Interviewer: The site pairs exposed strand backbone, which needs hydrogen-bond partners, with a hydrophobic patch and nearby charges. How does an antibody Fv satisfy all three? The target is the lipoyl-binding domain of glycine cleavage system H protein from Synechocystis sp.

Target: TATIGLSAFAVDELGDIVFVELPEEGDKVEFEQSMGAVESVKAASDLYSPVTGTVIEKNSALEDQPELLNQDPYGEEGWLIKVR

Starting design: VH: QVQLVESGGGVVRPGRSLRLSCAASGFTFSSYDMNWVRQAPGKGLEWVAYIDSPNHDTYYRDSVKGRFTISRDDSKNTLYLQMNSLRTEDTAVYYCAREMLVEIGEFVINAAMDVWGLGTTVTVSS VL: DIVMTQSPLSLSVTPGEPASISCRSSQSLEINPYNARLDWYLQKPGHSPQLLIYLASKRASGVPDRFSGSGSGTEYTLKISRVEAEDVGVYYCMQGWDFPYTFGQGTKLEIK

Predicted complex (target, then binder):
Amino acid sequence: TATIGLSAFAVDELGDIVFVELPEEGDKVEFEQSMGAVESVKAASDLYSPVTGTVIEKNSALEDQPELLNQDPYGEEGWLIKVR
Amino acid sequence: QVQLVESGGGVVRPGRSLRLSCAASGFTFSSYDMNWVRQAPGKGLEWVAYIDSPNHDTYYRDSVKGRFTISRDDSKNTLYLQMNSLRTEDTAVYYCAREMLVEIGEFVINAAMDVWGLGTTVTVSS
Amino acid sequence: DIVMTQSPLSLSVTPGEPASISCRSSQSLEINPYNARLDWYLQKPGHSPQLLIYLASKRASGVPDRFSGSGSGTEYTLKISRVEAEDVGVYYCMQGWDFPYTFGQGTKLEIK
């Protein structure tokens, strides 16, 4: 089981994040295949999974408040998903 | 200096309780998942419990489920293990250990236990 | 539970010579084509365990480059290119793929 967040470097490269799309709980994610998207004021990017597995939990708060990723990309508010 | 220090070990009779503490310093405790690992005298390492950083989800080995509770207080940089209904087979040195964060591509994930405490000894005997 | 099997369980090595320890898991530990959740720890006599290798092949901070890890799927190897006196202790592999995390039995390394 792994908790996945964006790296601080990736968040800094994107800038102010305005939109996040995450896979749903129960979805399968596969290495290097798109599992969602993130959009900032500068760019939009697909999220290509770093692992292969099944999503067991997603951080739904990010869909309402994507700026949490800028504040705490791995932690209470800014984590993305947990995968088995 | 990154450091973990366990305390709360002791000698108790079966059926009693102990609470272990692990004081963390030198790093942002709230950002890291944490583990308890034990080692019975003359035996190998045995994982006991895990608590994650984001929302404090917990996981246990089957032999301690319902008896042990892992918890954390991020404001005090402290990890806990409440051990109830202790048995002789729980006799061991108990270590707390930090789960490190590793970059894979543009992401970070939890991985290996990179920092360990010195251990605290729990002896359960009649 | 994922069963981890180490071999040998004991190893006696002349200083300066190589050593190799293997670890087999009851299922694949891979999380992607390049990474597996297999770690190696060393417990020196009288000390806490210390991390040597994570994700099968990556050296932890401060670990000398004479230590290397390799393997994939269900088979993994820790190699020490030139054993030094300070390498004495018990080596454990551990899987972090699924809870409960499980260790191998340990391999005791001694100097001849």

Designer: The third heavy-chain loop follows the backbone and covers the patch, flanked by the second heavy loop and the light chain. All structures and binding effects here are computed, not measured. Numbering is sequential along each chain; antibody residues are marked heavy or light, and the rest are the target's.

Interviewer: Heavy P54 rests on W79, and heavy L101 on Y74. Sort heavy P54R/L101V: stronger binder, weaker binder or no change?

Designer: A predicted stronger binder, which becomes the working design. Heavy R54 spreads across T3, Y74, G75, E76 and W79 and hydrogen-bonds to the Y74 backbone, while heavy V101 still meets Y74. Arginine's reach may help, though the edits are not separated.

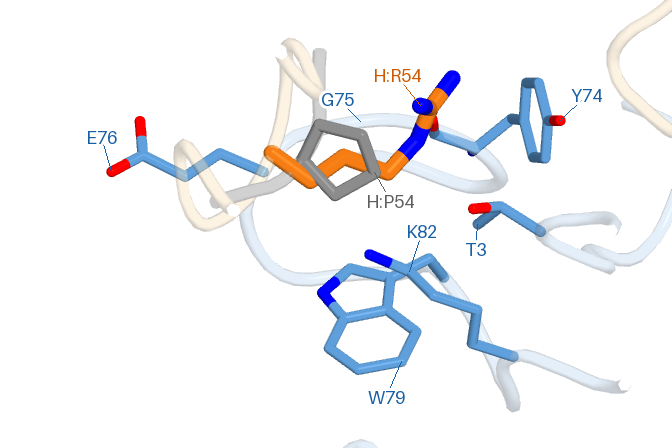
Heavy P54R near Y74, E76 and W79, with the old side chain gray, the new orange and target residues blue. In every panel, a dashed line is a polar contact in that particular model; some don't hold up in repeat predictions, and the text doesn't count them.

Interviewer: Heavy E103 grazes S7; light I31 touches V51 and pairs backbones with T52. Is heavy E103T/light I31N likely to gain or lose affinity?

Designer: It is expected to lose affinity. Light N31 keeps those contacts, but heavy T103 has no lasting partner and heavy I104 leaves P50. Poorer hydrophobic cover may be responsible.

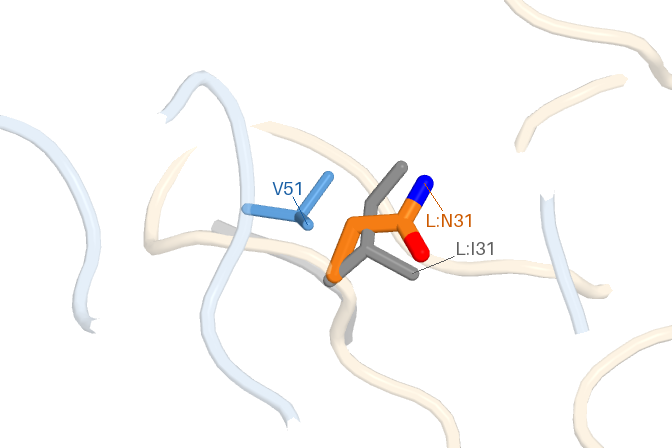
Light I31N beside V51.

Interviewer: Heavy R54 lies across Y74 through E76, and heavy I104 against P50. What's the verdict on heavy R54K/I104N?

Designer: Unfavourable, with much weaker predicted binding. Lysine keeps the Y74 backbone bond but loses E76, and asparagine only brushes P50. Losing either a broad guanidinium group or a nonpolar partner for proline could be costly.

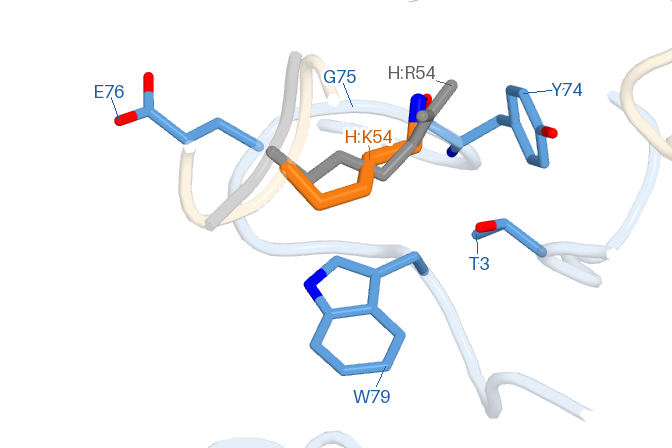
Heavy R54K with Y74, E76 and W79.

Interviewer: Heavy N110 hydrogen-bonds with Y74 and the T3 backbone. Light N32 touches F31 and bonds to the P50 backbone. Would you call heavy N110R/light N32S stronger or weaker?

Designer: Far weaker, by prediction, and no reliable arrangement emerges. Asparagine may have just the length for these backbone bonds, with arginine too long or serine too short.

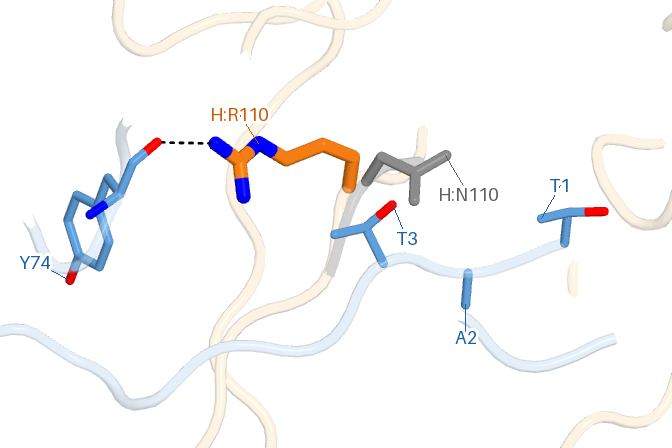
Heavy N110R near T3 and Y74.

Interviewer: Heavy D52 bonds to T3 and forms a salt bridge with K82; light D98 forms one with R84. Which bin takes heavy D52R/light D98I?

Designer: Much weaker binder, as computed, with its placement uncertain. Both acids facing target cations disappear, and an arginine near K82 plausibly adds repulsion.

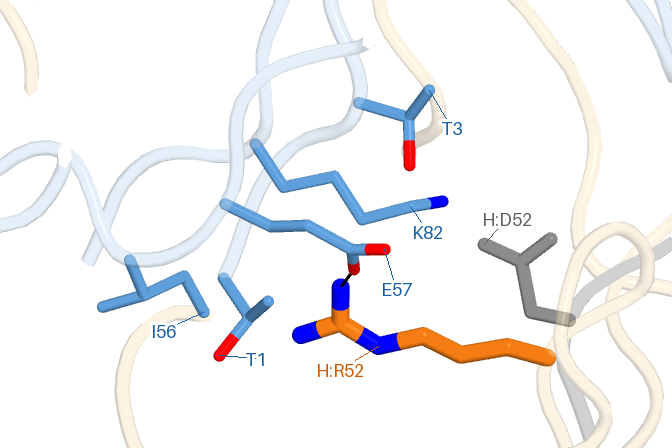
Heavy D52R with T3, E57 and K82.

Interviewer: Heavy V101 touches Y74, and light R37 bonds to the T1 backbone. Assess heavy V101F/light R37M for gain or loss.

Designer: A large predicted loss of affinity. Phenylalanine still meets Y74, but methionine cannot donate the T1 bond, and heavy D52 loses T3. Added bulk or lost polar contacts might explain it.

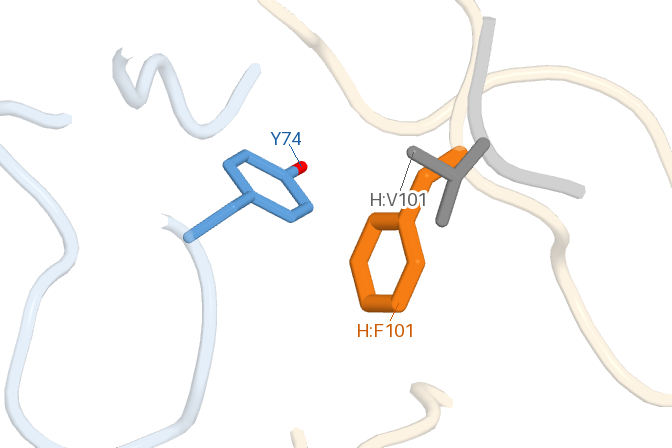
Heavy V101F beside Y74.

Interviewer: Heavy F107 nestles among I4, L6, M35, L47, Y48, P50 and L80. Your verdict on heavy F107I?

Designer: Strongly unfavourable for modelled binding, with no convincing fit. This edit stands alone, so hydrophobicity is apparently insufficient here. A shorter, branched side chain probably cannot fill the space that the ring occupies.

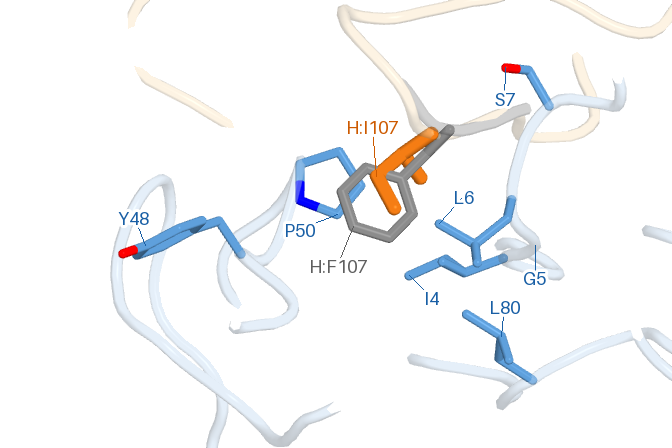
Heavy F107I among I4, L6, Y48, P50 and L80.

Interviewer: Heavy R54 holds the Y74 backbone, and heavy N55 bonds to E57. Would heavy R54P/N55L be stronger or weaker?

Designer: Weaker, the prediction says. Both new residues lean on W79, but those hydrogen bonds vanish. Nonpolar contact there seems not to repay the lost bonds and reach.

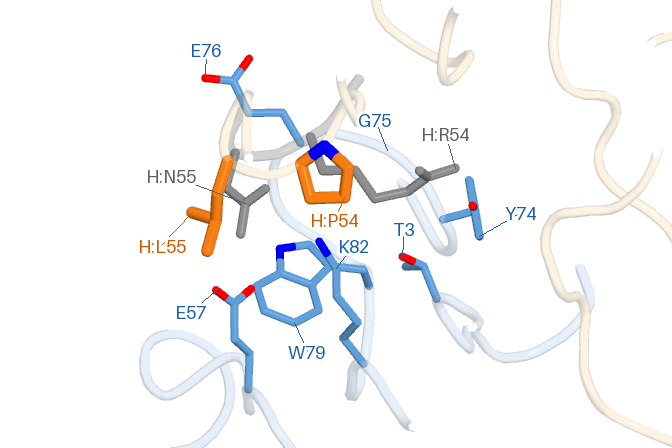
Heavy R54P/N55L with E57, Y74 and W79.

Interviewer: Heavy D57 pairs with K82 but sits near the like-charged E57. Light N32 meets F31 and the P50 backbone. How would you sort heavy D57E/light N32I?

Designer: As a much weaker predicted binder, without a dependable structure. Isoleucine's side chain cannot hydrogen-bond, and a longer acid might press closer to E57. Either could matter.

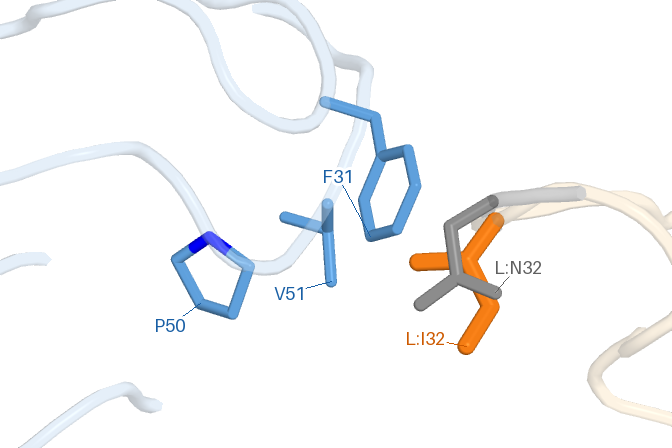
Light N32I near F31, P50 and V51.

Interviewer: Heavy V108 lies against G5, S7 and Y74, and light I31 against V51. Does heavy V108L/light I31F gain or lose affinity?

Designer: It is predicted to lose. Their backbone bonds to G5 and T52 survive, but leucine fits less closely against G5, heavy I104 leaves P50 and heavy D52 loses T3. The larger side chains may nudge the loops aside.

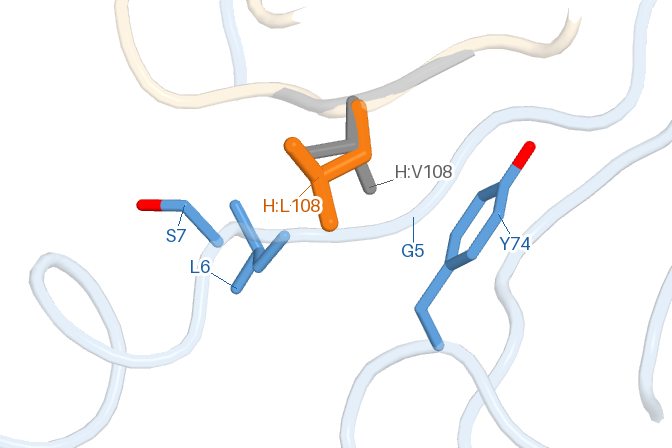
Heavy V108L with G5, S7 and Y74.

Interviewer: Heavy R54 still spans Y74 through E76, and light I31 touches V51. What's the verdict on heavy R54L/light I31K?

Designer: Unfavourable: computed binding is far weaker, and the mutant's position is unresolved. Leucine gives up arginine's hydrogen bonding, while lysine brings charge to a nonpolar contact, so both are suspects.

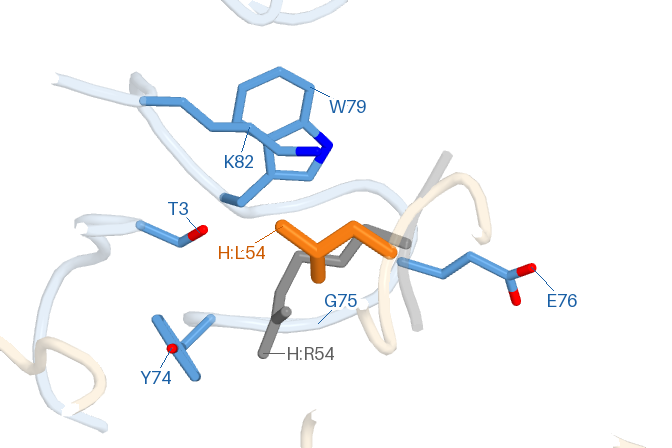
Heavy R54L near Y74, E76 and W79.

Interviewer: Light N35 has no regular target partner, and light W97 pairs backbones with T1. Would you call light N35D/W97D stronger or weaker?

Designer: Stronger, as predicted, and both edits enter the working design. Light D97 keeps the backbone bond and light D35 remains unengaged. Heavy N55 regains a bond to K82, while heavy D52 loses T3 and light R37 loses T1. These contacts don't explain the gain.

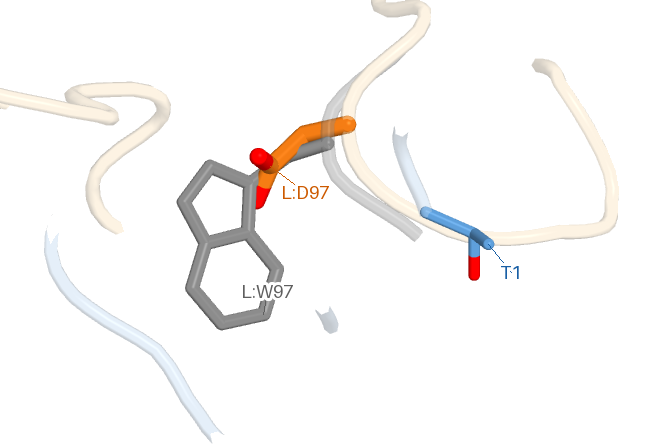
Light W97D beside T1.

Interviewer: Heavy E106 touches A10 and holds S7 through its backbone; heavy F107 occupies the hydrophobic patch. Which bin for heavy E106I/F107Y?

Designer: No appreciable predicted change, so neither is kept. Isoleucine retains those contacts and adds L6. Tyrosine loses L47 but bonds to the Y48 backbone. Preserving the ring and the backbone pairing seems sufficient, although opposing effects could cancel.

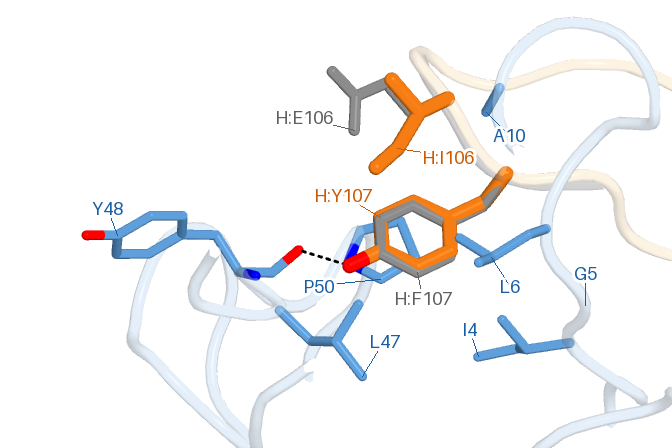
Heavy E106I/F107Y with L6, A10, Y48 and P50.

Interviewer: Heavy E106 therefore remains by S7 and A10, while light F99 rests on T1. Is heavy E106R/light F99N likely to gain or lose?

Designer: Likely neither; predicted affinity holds, and the working design stays. Arginine keeps the S7 bonds and trades A10 for a bond to S45, while asparagine scarcely reaches T1. Heavy position 106 probably tolerates variety because its backbone does the bonding.

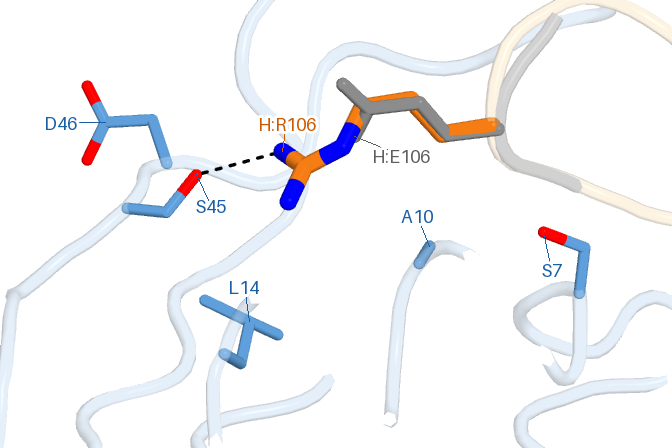
Heavy E106R near S7, A10 and S45.

Interviewer: Heavy N55 now hydrogen-bonds to E57 and K82. Your verdict on heavy N55T?

Designer: Favourable: predicted binding improves, and the edit is kept. Threonine gives up the E57 bond, retains the K82 bond and fits against E57, W79 and K82. Nearby, heavy H56 bonds to E76 and heavy D52 recovers T3, which heavy R54 releases. A hydroxyl beside a methyl appears to suit this partly charged, partly aromatic surface.

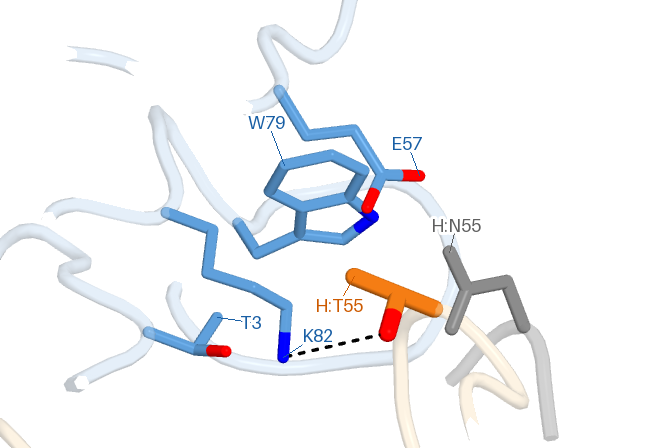
Heavy N55T with E57, W79 and K82.

Interviewer: Heavy V108 pairs backbones with G5 and touches S7 and Y74. Would heavy V108Y be stronger or weaker?

Designer: Far weaker in the prediction. Tyrosine keeps the G5 bond and reaches L6 and the P73 backbone, but leaves S7. Heavy R54 loses its close fit against Y74 and G75, as does heavy T55 against K82. The ring probably wins its contacts by displacing the neighbouring loop.

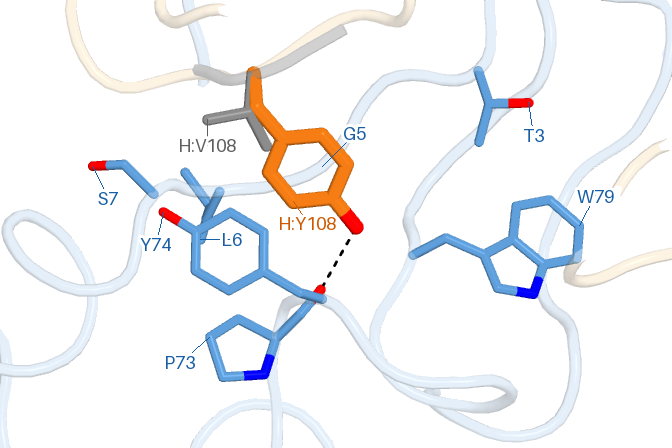
Heavy V108Y near G5, P73 and Y74.

Interviewer: Which design comes out best overall?

Designer: The one carrying heavy P54R/N55T/L101V and light N35D/W97D. It is predicted to bind far better than the start, with a confidently modelled interface.

Final design: VH: QVQLVESGGGVVRPGRSLRLSCAASGFTFSSYDMNWVRQAPGKGLEWVAYIDSRTHDTYYRDSVKGRFTISRDDSKNTLYLQMNSLRTEDTAVYYCAREMVVEIGEFVINAAMDVWGLGTTVTVSS VL: DIVMTQSPLSLSVTPGEPASISCRSSQSLEINPYDARLDWYLQKPGHSPQLLIYLASKRASGVPDRFSGSGSGTEYTLKISRVEAEDVGVYYCMQGDDFPYTFGQGTKLEIK

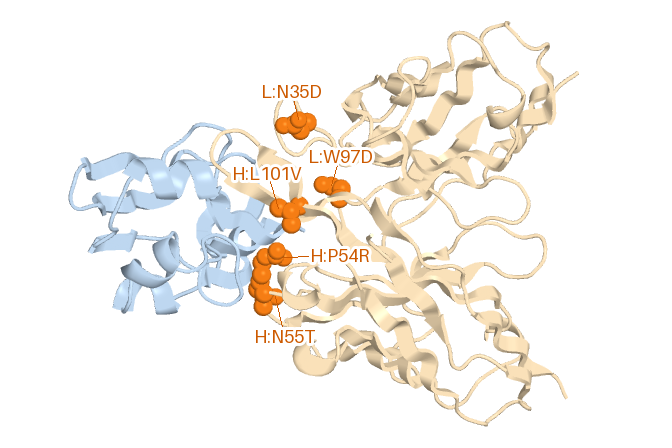
The whole final complex, with the target pale blue, the binder pale orange and changed side chains as orange spheres.

Interviewer: What does this target want from a binder?

Designer: The predictions favour an aromatic ring at heavy 107 in the hydrophobic patch and a compact valine at heavy 108, with backbone bonds to G5 and S7. Heavy 106 accepts varied side chains. In the second heavy loop, they favour threonine at heavy 55 and, on evidence from paired edits, arginine at heavy 54 with valine at heavy 101 around Y74, plus aspartates at heavy 52 and 57 facing K82.

Paired edits also support keeping nonpolar heavy I104 and light I31, along with the backbone partners heavy N110, light N32 and light R37. Aspartates at light 35 and 97 are favoured together, for unclear reasons. The predictions argue against removing the central ring, enlarging the residues against Y74 in the third heavy loop, placing positive charge opposite K82, or replacing backbone-bonding side chains with nonpolar ones.